A leucine on one helix of the target, a Mesorhizobium response regulator receiver domain protein, sat between the two helices of the 63-residue starting minibinder. All structures and binding changes described here came from computer prediction, with nothing measured in the lab.

Target: MYSVVLADDHPLLLRGLQGVLKAAPDFNVLAATASGVQALSLISDLRPDLAVLDVSMPNVGGLAIQRTVLKERLPVKVIFLTASLTGRQIADAISMGVWGILLKEYATEVLLDCMRQVASGEKWLPPELVARATSAGPCP

Starting binder: MKKKLKKEIKEFKEYIKDIKDFIKDFFKNNPDADEEAREKFMREVKLHIRLMILMFKLFLKNQ

Predicted starting complex, target first:
């Protein structure tokens, strides 16, 4: 049983994710929030095993949260669940030690597998996303 | 058993209603949405439907 904090500023998506994880026997959602500020506070206070975060939350997004997790050495393993990322954002996420990156388009097929793999201590970084980070390249 | 199943079905119906309301609100608030805006919106709808289906599959597996 792995503890989870969810954060996404889309209420219907957050409800759907909670429903899926409630039906999964190996995860326990400790909190779910639409606020990145609250998500960071919950991660610090509750010390979940996993945090599944949207990157594009207003005020405090997923990248800012991961930056704080790294700086403060919080034990949480962060997974980004996002509609899109630029190559630069992917590179930043990887450099800050994010444990997983999922695109929302494909998330329903692999979400539980990703969360289980990350919880077991193995990163989930799809090669096609890593390739986009490296192919962003310098200006000519 | 029947009571638990009936409650889960009720919650599932409420989720379906929320998805329907999400669709209605888009067209009500964006009557002149162009093709790009409608396609982006439909991708969001597909995500919600896929999550609903996954949730239902997991519910059935755990019965």

That leucine, target L12, was covered by binder Y15, I19 and F22 from helix 1 and H48 from helix 2. The rest of helix 2 ran past target G16, V20 and T108 toward A23. Each mutant was compared with the reference, meaning the best design up to that point. Mutations are always in the binder.

The first mutant, I to M at position 19, ranked far worse. I19 had rested against target L12, and the mutant had no reliable docked structure. Methionine is also hydrophobic but more flexible, so it may have supported the leucine less well, though the contacts cannot confirm that.

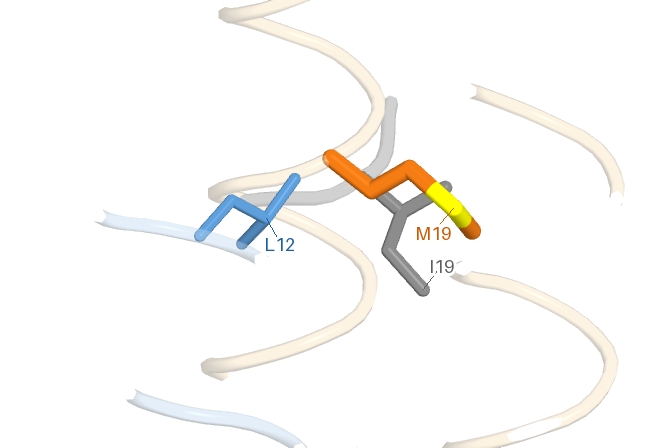
I to M at position 19 beside target L12, with the old side chain gray, the new one orange and target residues blue. Here and below, any dashes link polar atoms that lie close in one sampled model; the discussion ignores those that don't recur across predictions.

Combining E to D at position 14 with L to Q at position 51 sharply reduced predicted binding. E14 had only grazed target R15, whereas L51 lay against target G16 and T108. The mutant could not be placed with confidence. A polar amide in the middle of the interface is the likelier cause, but neither mutation was tested alone.

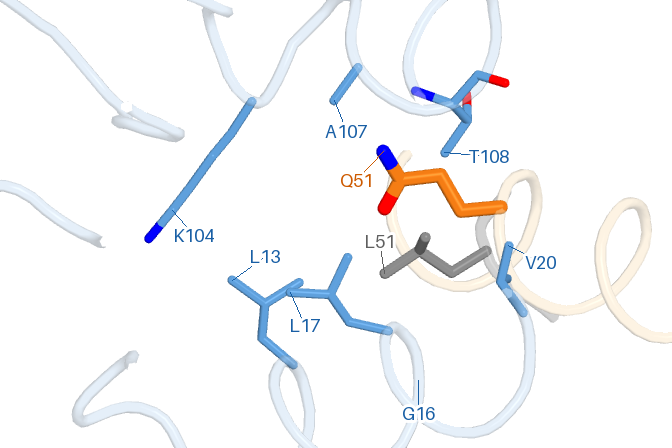
L to Q at position 51, laid onto the earlier design's pose, with target L13, G16, L17, V20, K104, A107 and T108.

L to K at position 54 was expected to hurt. The leucine had packed against target V20 and T108, and with lysine the binding mode became uncertain. A charged group is probably a poor partner for valine's methyl groups.

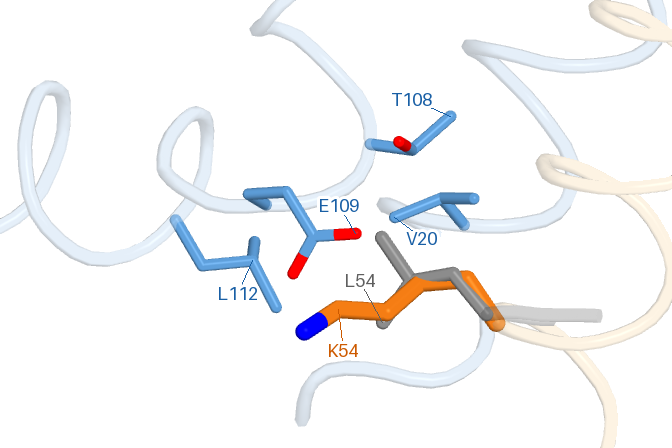
L to K at position 54, with target V20, T108, E109 and L112.

With D to S at position 18, predicted binding was essentially unchanged. A salt bridge to target R15 became a hydrogen bond to the same arginine, suggesting that a neutral polar partner was enough. D18 stayed.

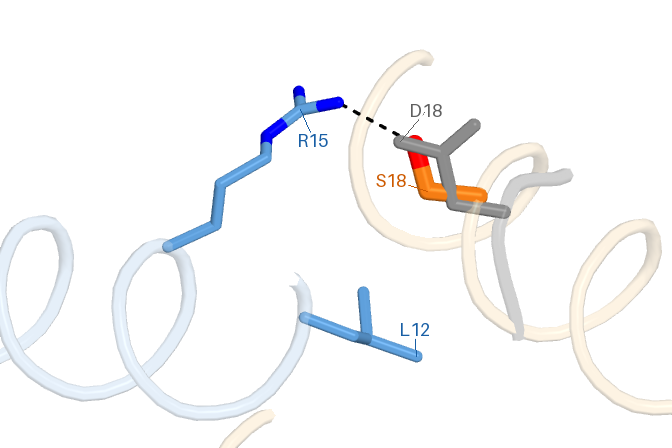
D to S at position 18, with target L12 and R15.

H to N at position 48 ranked better and became the reference. Histidine had touched target L12 and L13, while asparagine touched only L12. The lost contact does not explain a gain, although the smaller side chain may have fitted more easily.

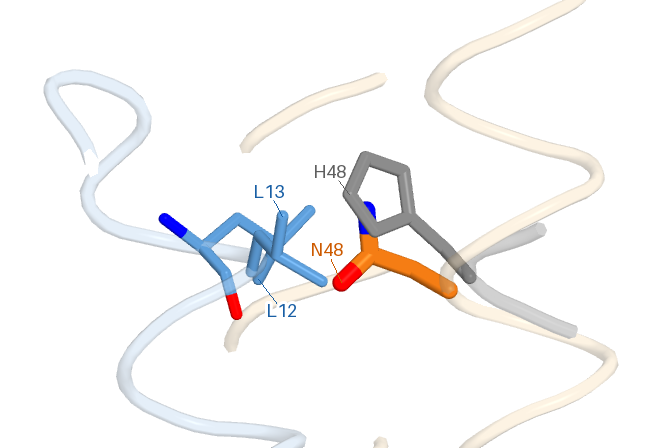
H to N at position 48, with target L12 and L13.

The next mutant paired F to R at position 22 with N to Q at position 48, and was predicted to destabilize the complex severely. Both original residues had contacted target L12, and no dependable pose remained. Either the charge replacing an aromatic ring or the longer amide could have disturbed the packing there.

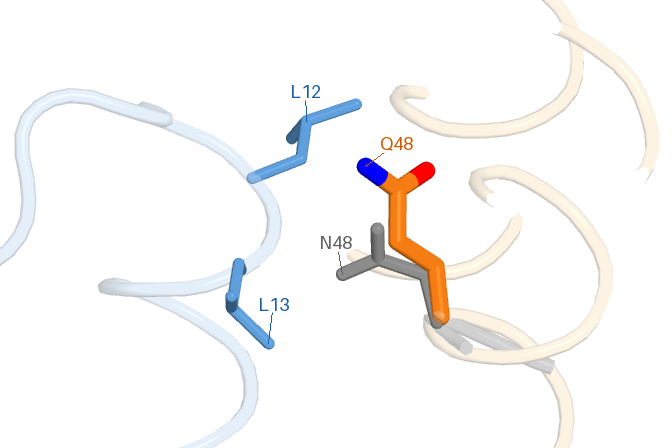
N to Q at position 48, with target L12 and L13.

M to Q at position 55 ranked about the same, so methionine was kept. Glutamine lay over target G19 and V20 just as methionine had, so similar length and flexibility may have mattered more than polarity.

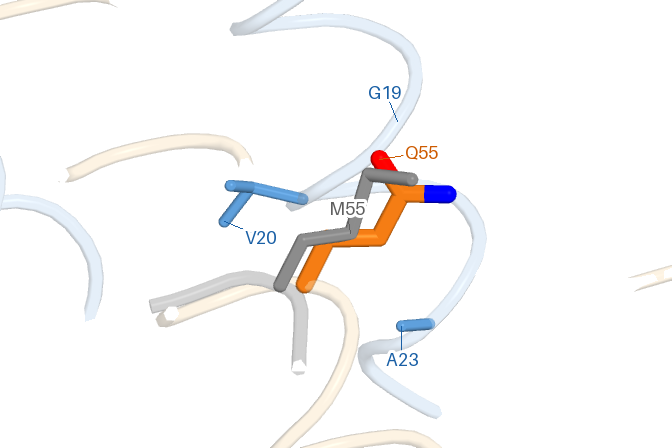
M to Q at position 55, with target G19, V20 and A23.

L to Y at position 54 was expected to reduce affinity. Tyrosine kept the contacts with target V20 and T108 and also reached E109. Taken with the lysine result, this suggested a preference for a compact, nonpolar side chain.

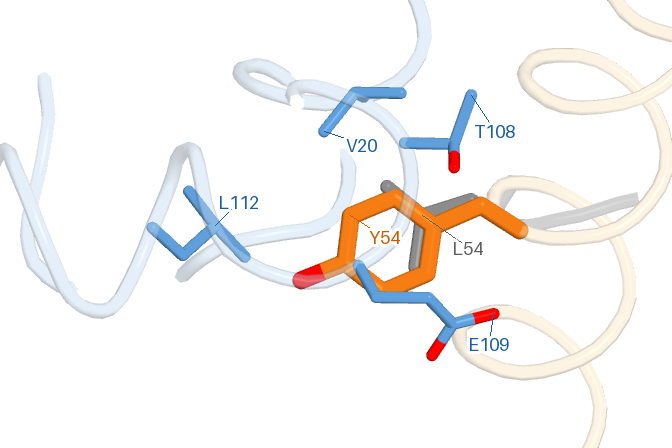
L to Y at position 54, with target V20, T108, E109 and L112.

For L to H at position 58, predicted binding fell steeply. L58 had sat against target A23 and L112, and the histidine mutant found no convincing placement. A polar ring probably matched that aliphatic patch poorly.

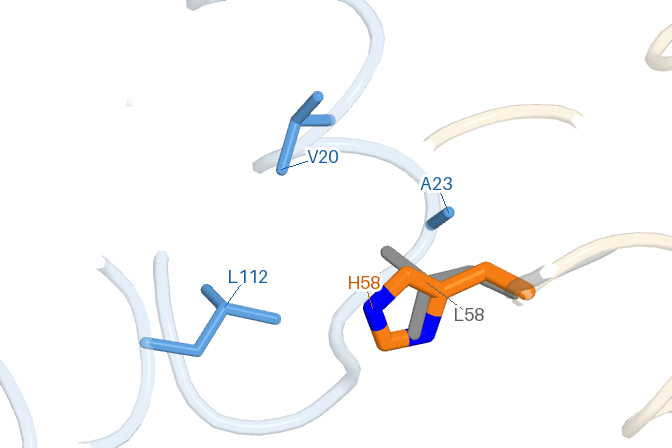
L to H at position 58, with target V20, A23 and L112.

L to W at both positions 51 and 54 ranked far worse. In the reference, L51 fitted among target G16, L17, V20 and T108, with L54 alongside on V20 and T108. The mutant's docking was unreliable, plausibly because the bulky rings held the helix away from the target. Their individual effects could not be separated.

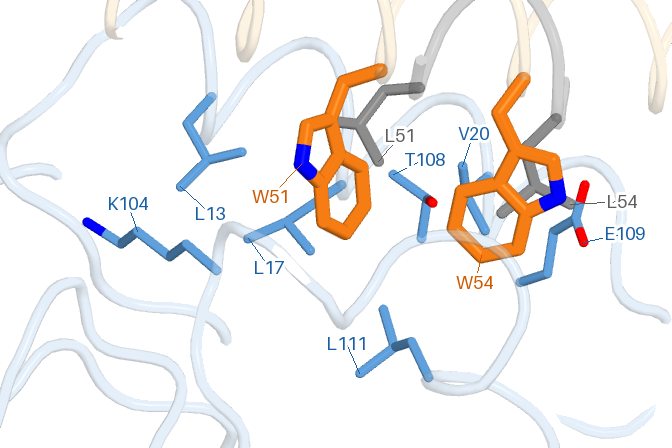
L to W at positions 51 and 54, with target L13, L17, V20, K104, T108, E109 and L111.

I to W at position 19 left predicted binding about level and was not adopted. Tryptophan reached target L13 as well as L12, and the binder shifted. Binder Y15 gained a hydrogen bond to the target L12 backbone, and binder L47 traded target L13 for A83 and E105. Binder N48 lost its contact with target L12, and a salt bridge from binder E11 to target K22 broke. Gains and losses may have cancelled. Since tryptophan was tolerated, size alone could not explain the methionine result.

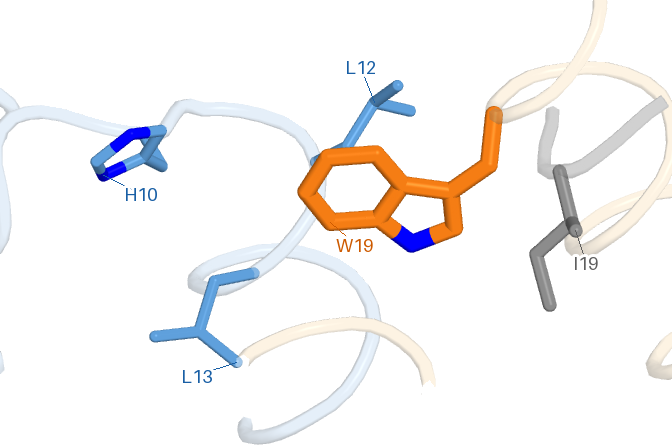
I to W at position 19, with target H10, L12 and L13.

F to I at position 59 was expected to enhance affinity, and it joined N48 in the reference. Phenylalanine had made no consistent target contact, and isoleucine merely brushed target A23, which is too little to explain the gain.

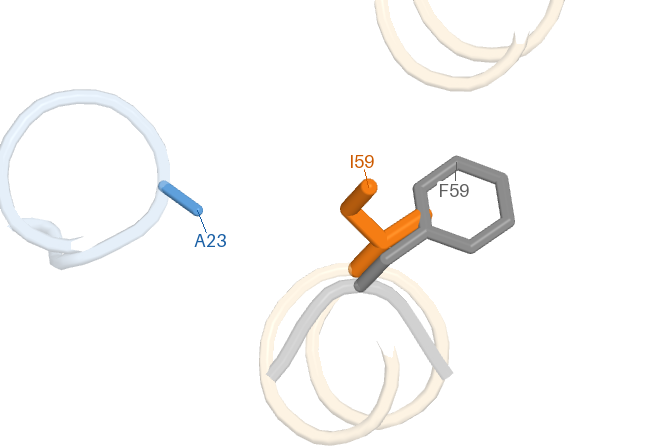
F to I at position 59, with target A23.

L to F at position 47, together with I to L at position 59, ranked worse. F47 kept leucine's contacts with target L13 and K104 and added T108, while L59 still just skimmed target A23. Binder N48 also gained a hydrogen bond to the target L13 backbone. These extra contacts did not account for the decline, and either mutation could have caused it.

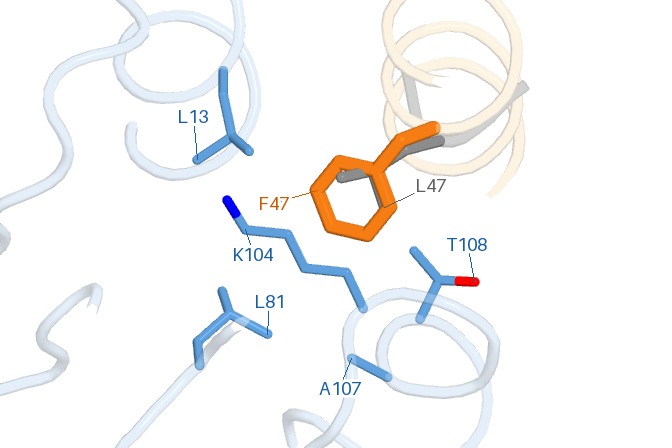
L to F at position 47, with target L13, L81, K104, A107 and T108.

R to I at position 50 was expected to hurt badly. Arginine had hydrogen bonded to the backbone of target E105 and leaned on T108. Isoleucine kept only the T108 contact, while binder L51 picked up target V20. The missing hydrogen bond may have contributed, as may an awkward fit of the branched side chain near the target backbone.

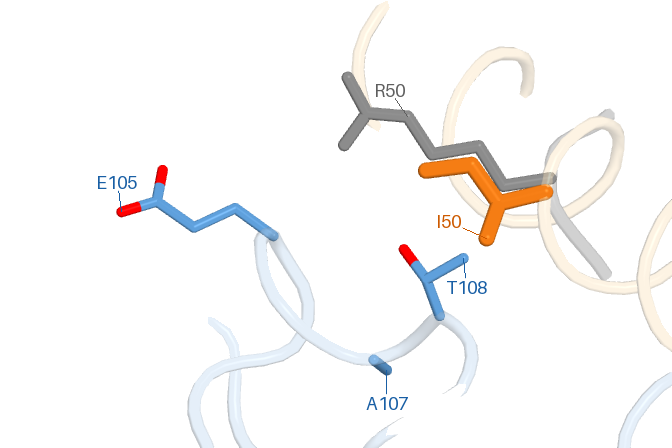
R to I at position 50, with target E105, A107 and T108.

E to N at position 14 made little difference to predicted binding, and glutamate stayed. In this reference E14 formed a salt bridge with target R15, which asparagine scarcely reached. The bridge apparently added little, perhaps because binder D18 also paired with that arginine.

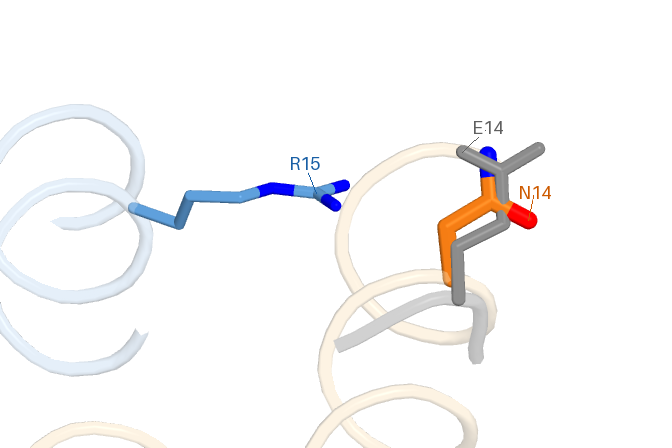
E to N at position 14, with target R15.

Predicted binding improved with E to F at position 44 plus R to G at position 50, and both entered the reference. E44 had contacted only target H10, whereas F44 spread across H10, L12 and L13, plausibly burying more nonpolar surface. G50 gave up the hydrogen bond to target E105 and hardly touched T108, and binder L51 again gained target V20. That hydrogen bond was therefore dispensable in this combination. Glycine may have avoided the crowding of isoleucine, or F44 may have outweighed a cost at position 50, so neither mutation can be credited alone.

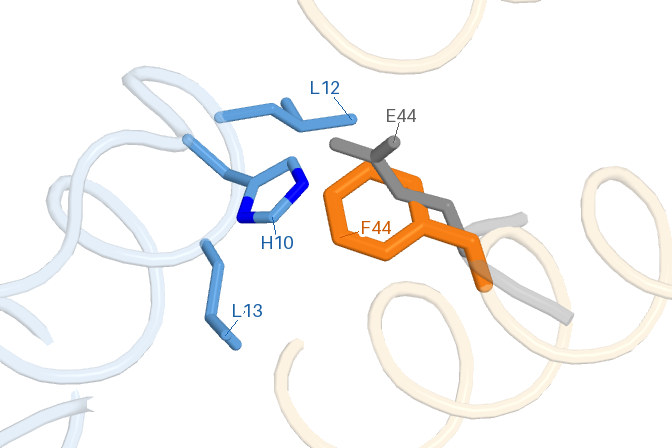
E to F at position 44, with target H10, L12 and L13.

M to Q at position 55, tried on this newer reference, again ranked about the same and was not kept. The contacts slid from target G16 and G19 to G19 and V20, consistent with a shallow surface that accepts either side chain.

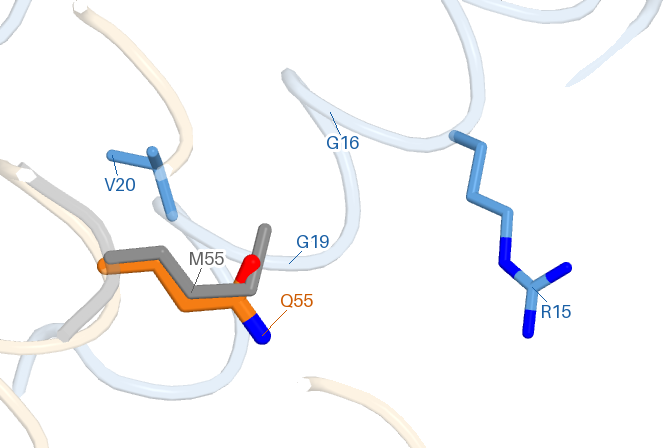
M to Q at position 55, with target R15, G16, G19 and V20.

The best design overall carried F44, N48, G50 and I59. It ranked far better than the start and had a confidently predicted interface.

Final binder: MKKKLKKEIKEFKEYIKDIKDFIKDFFKNNPDADEEAREKFMRFVKLNIGLMILMFKLILKNQ

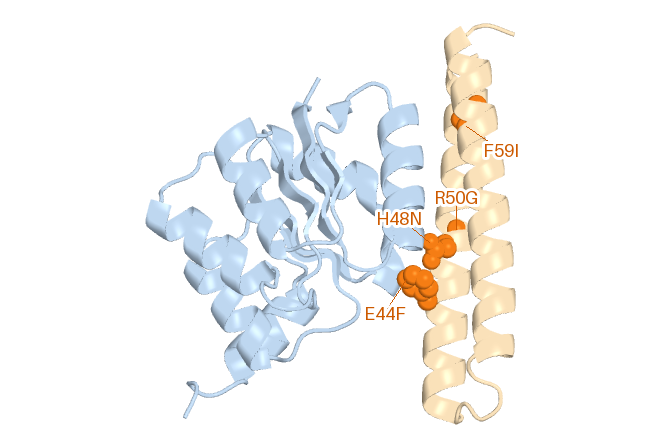
The final complex, with the target pale blue, the binder pale orange and side chains that differ from the start as orange spheres.

The predictions favored a largely nonpolar cover over target L12 and L13, supplied by binder Y15, I19, F22, F44 and L47, with a small asparagine at 48. Along helix 2 they favored leucines at 51, 54 and 58, facing the strip formed by target G16, L17, V20, A23, T108 and L112, and isoleucine over phenylalanine at 59. Binder N62 hydrogen bonded to the target A23 backbone, but was never varied. There was more freedom at 14 and 18, where either acid facing target R15 could become neutral and polar, and at 55, which accepted glutamine.

The predictions argued against polar, charged or bulky replacements for the three leucines, although position 51 was only changed in double mutants. They also disfavored methionine at 19 and isoleucine at 50, while glycine at 50 was supported only alongside F44.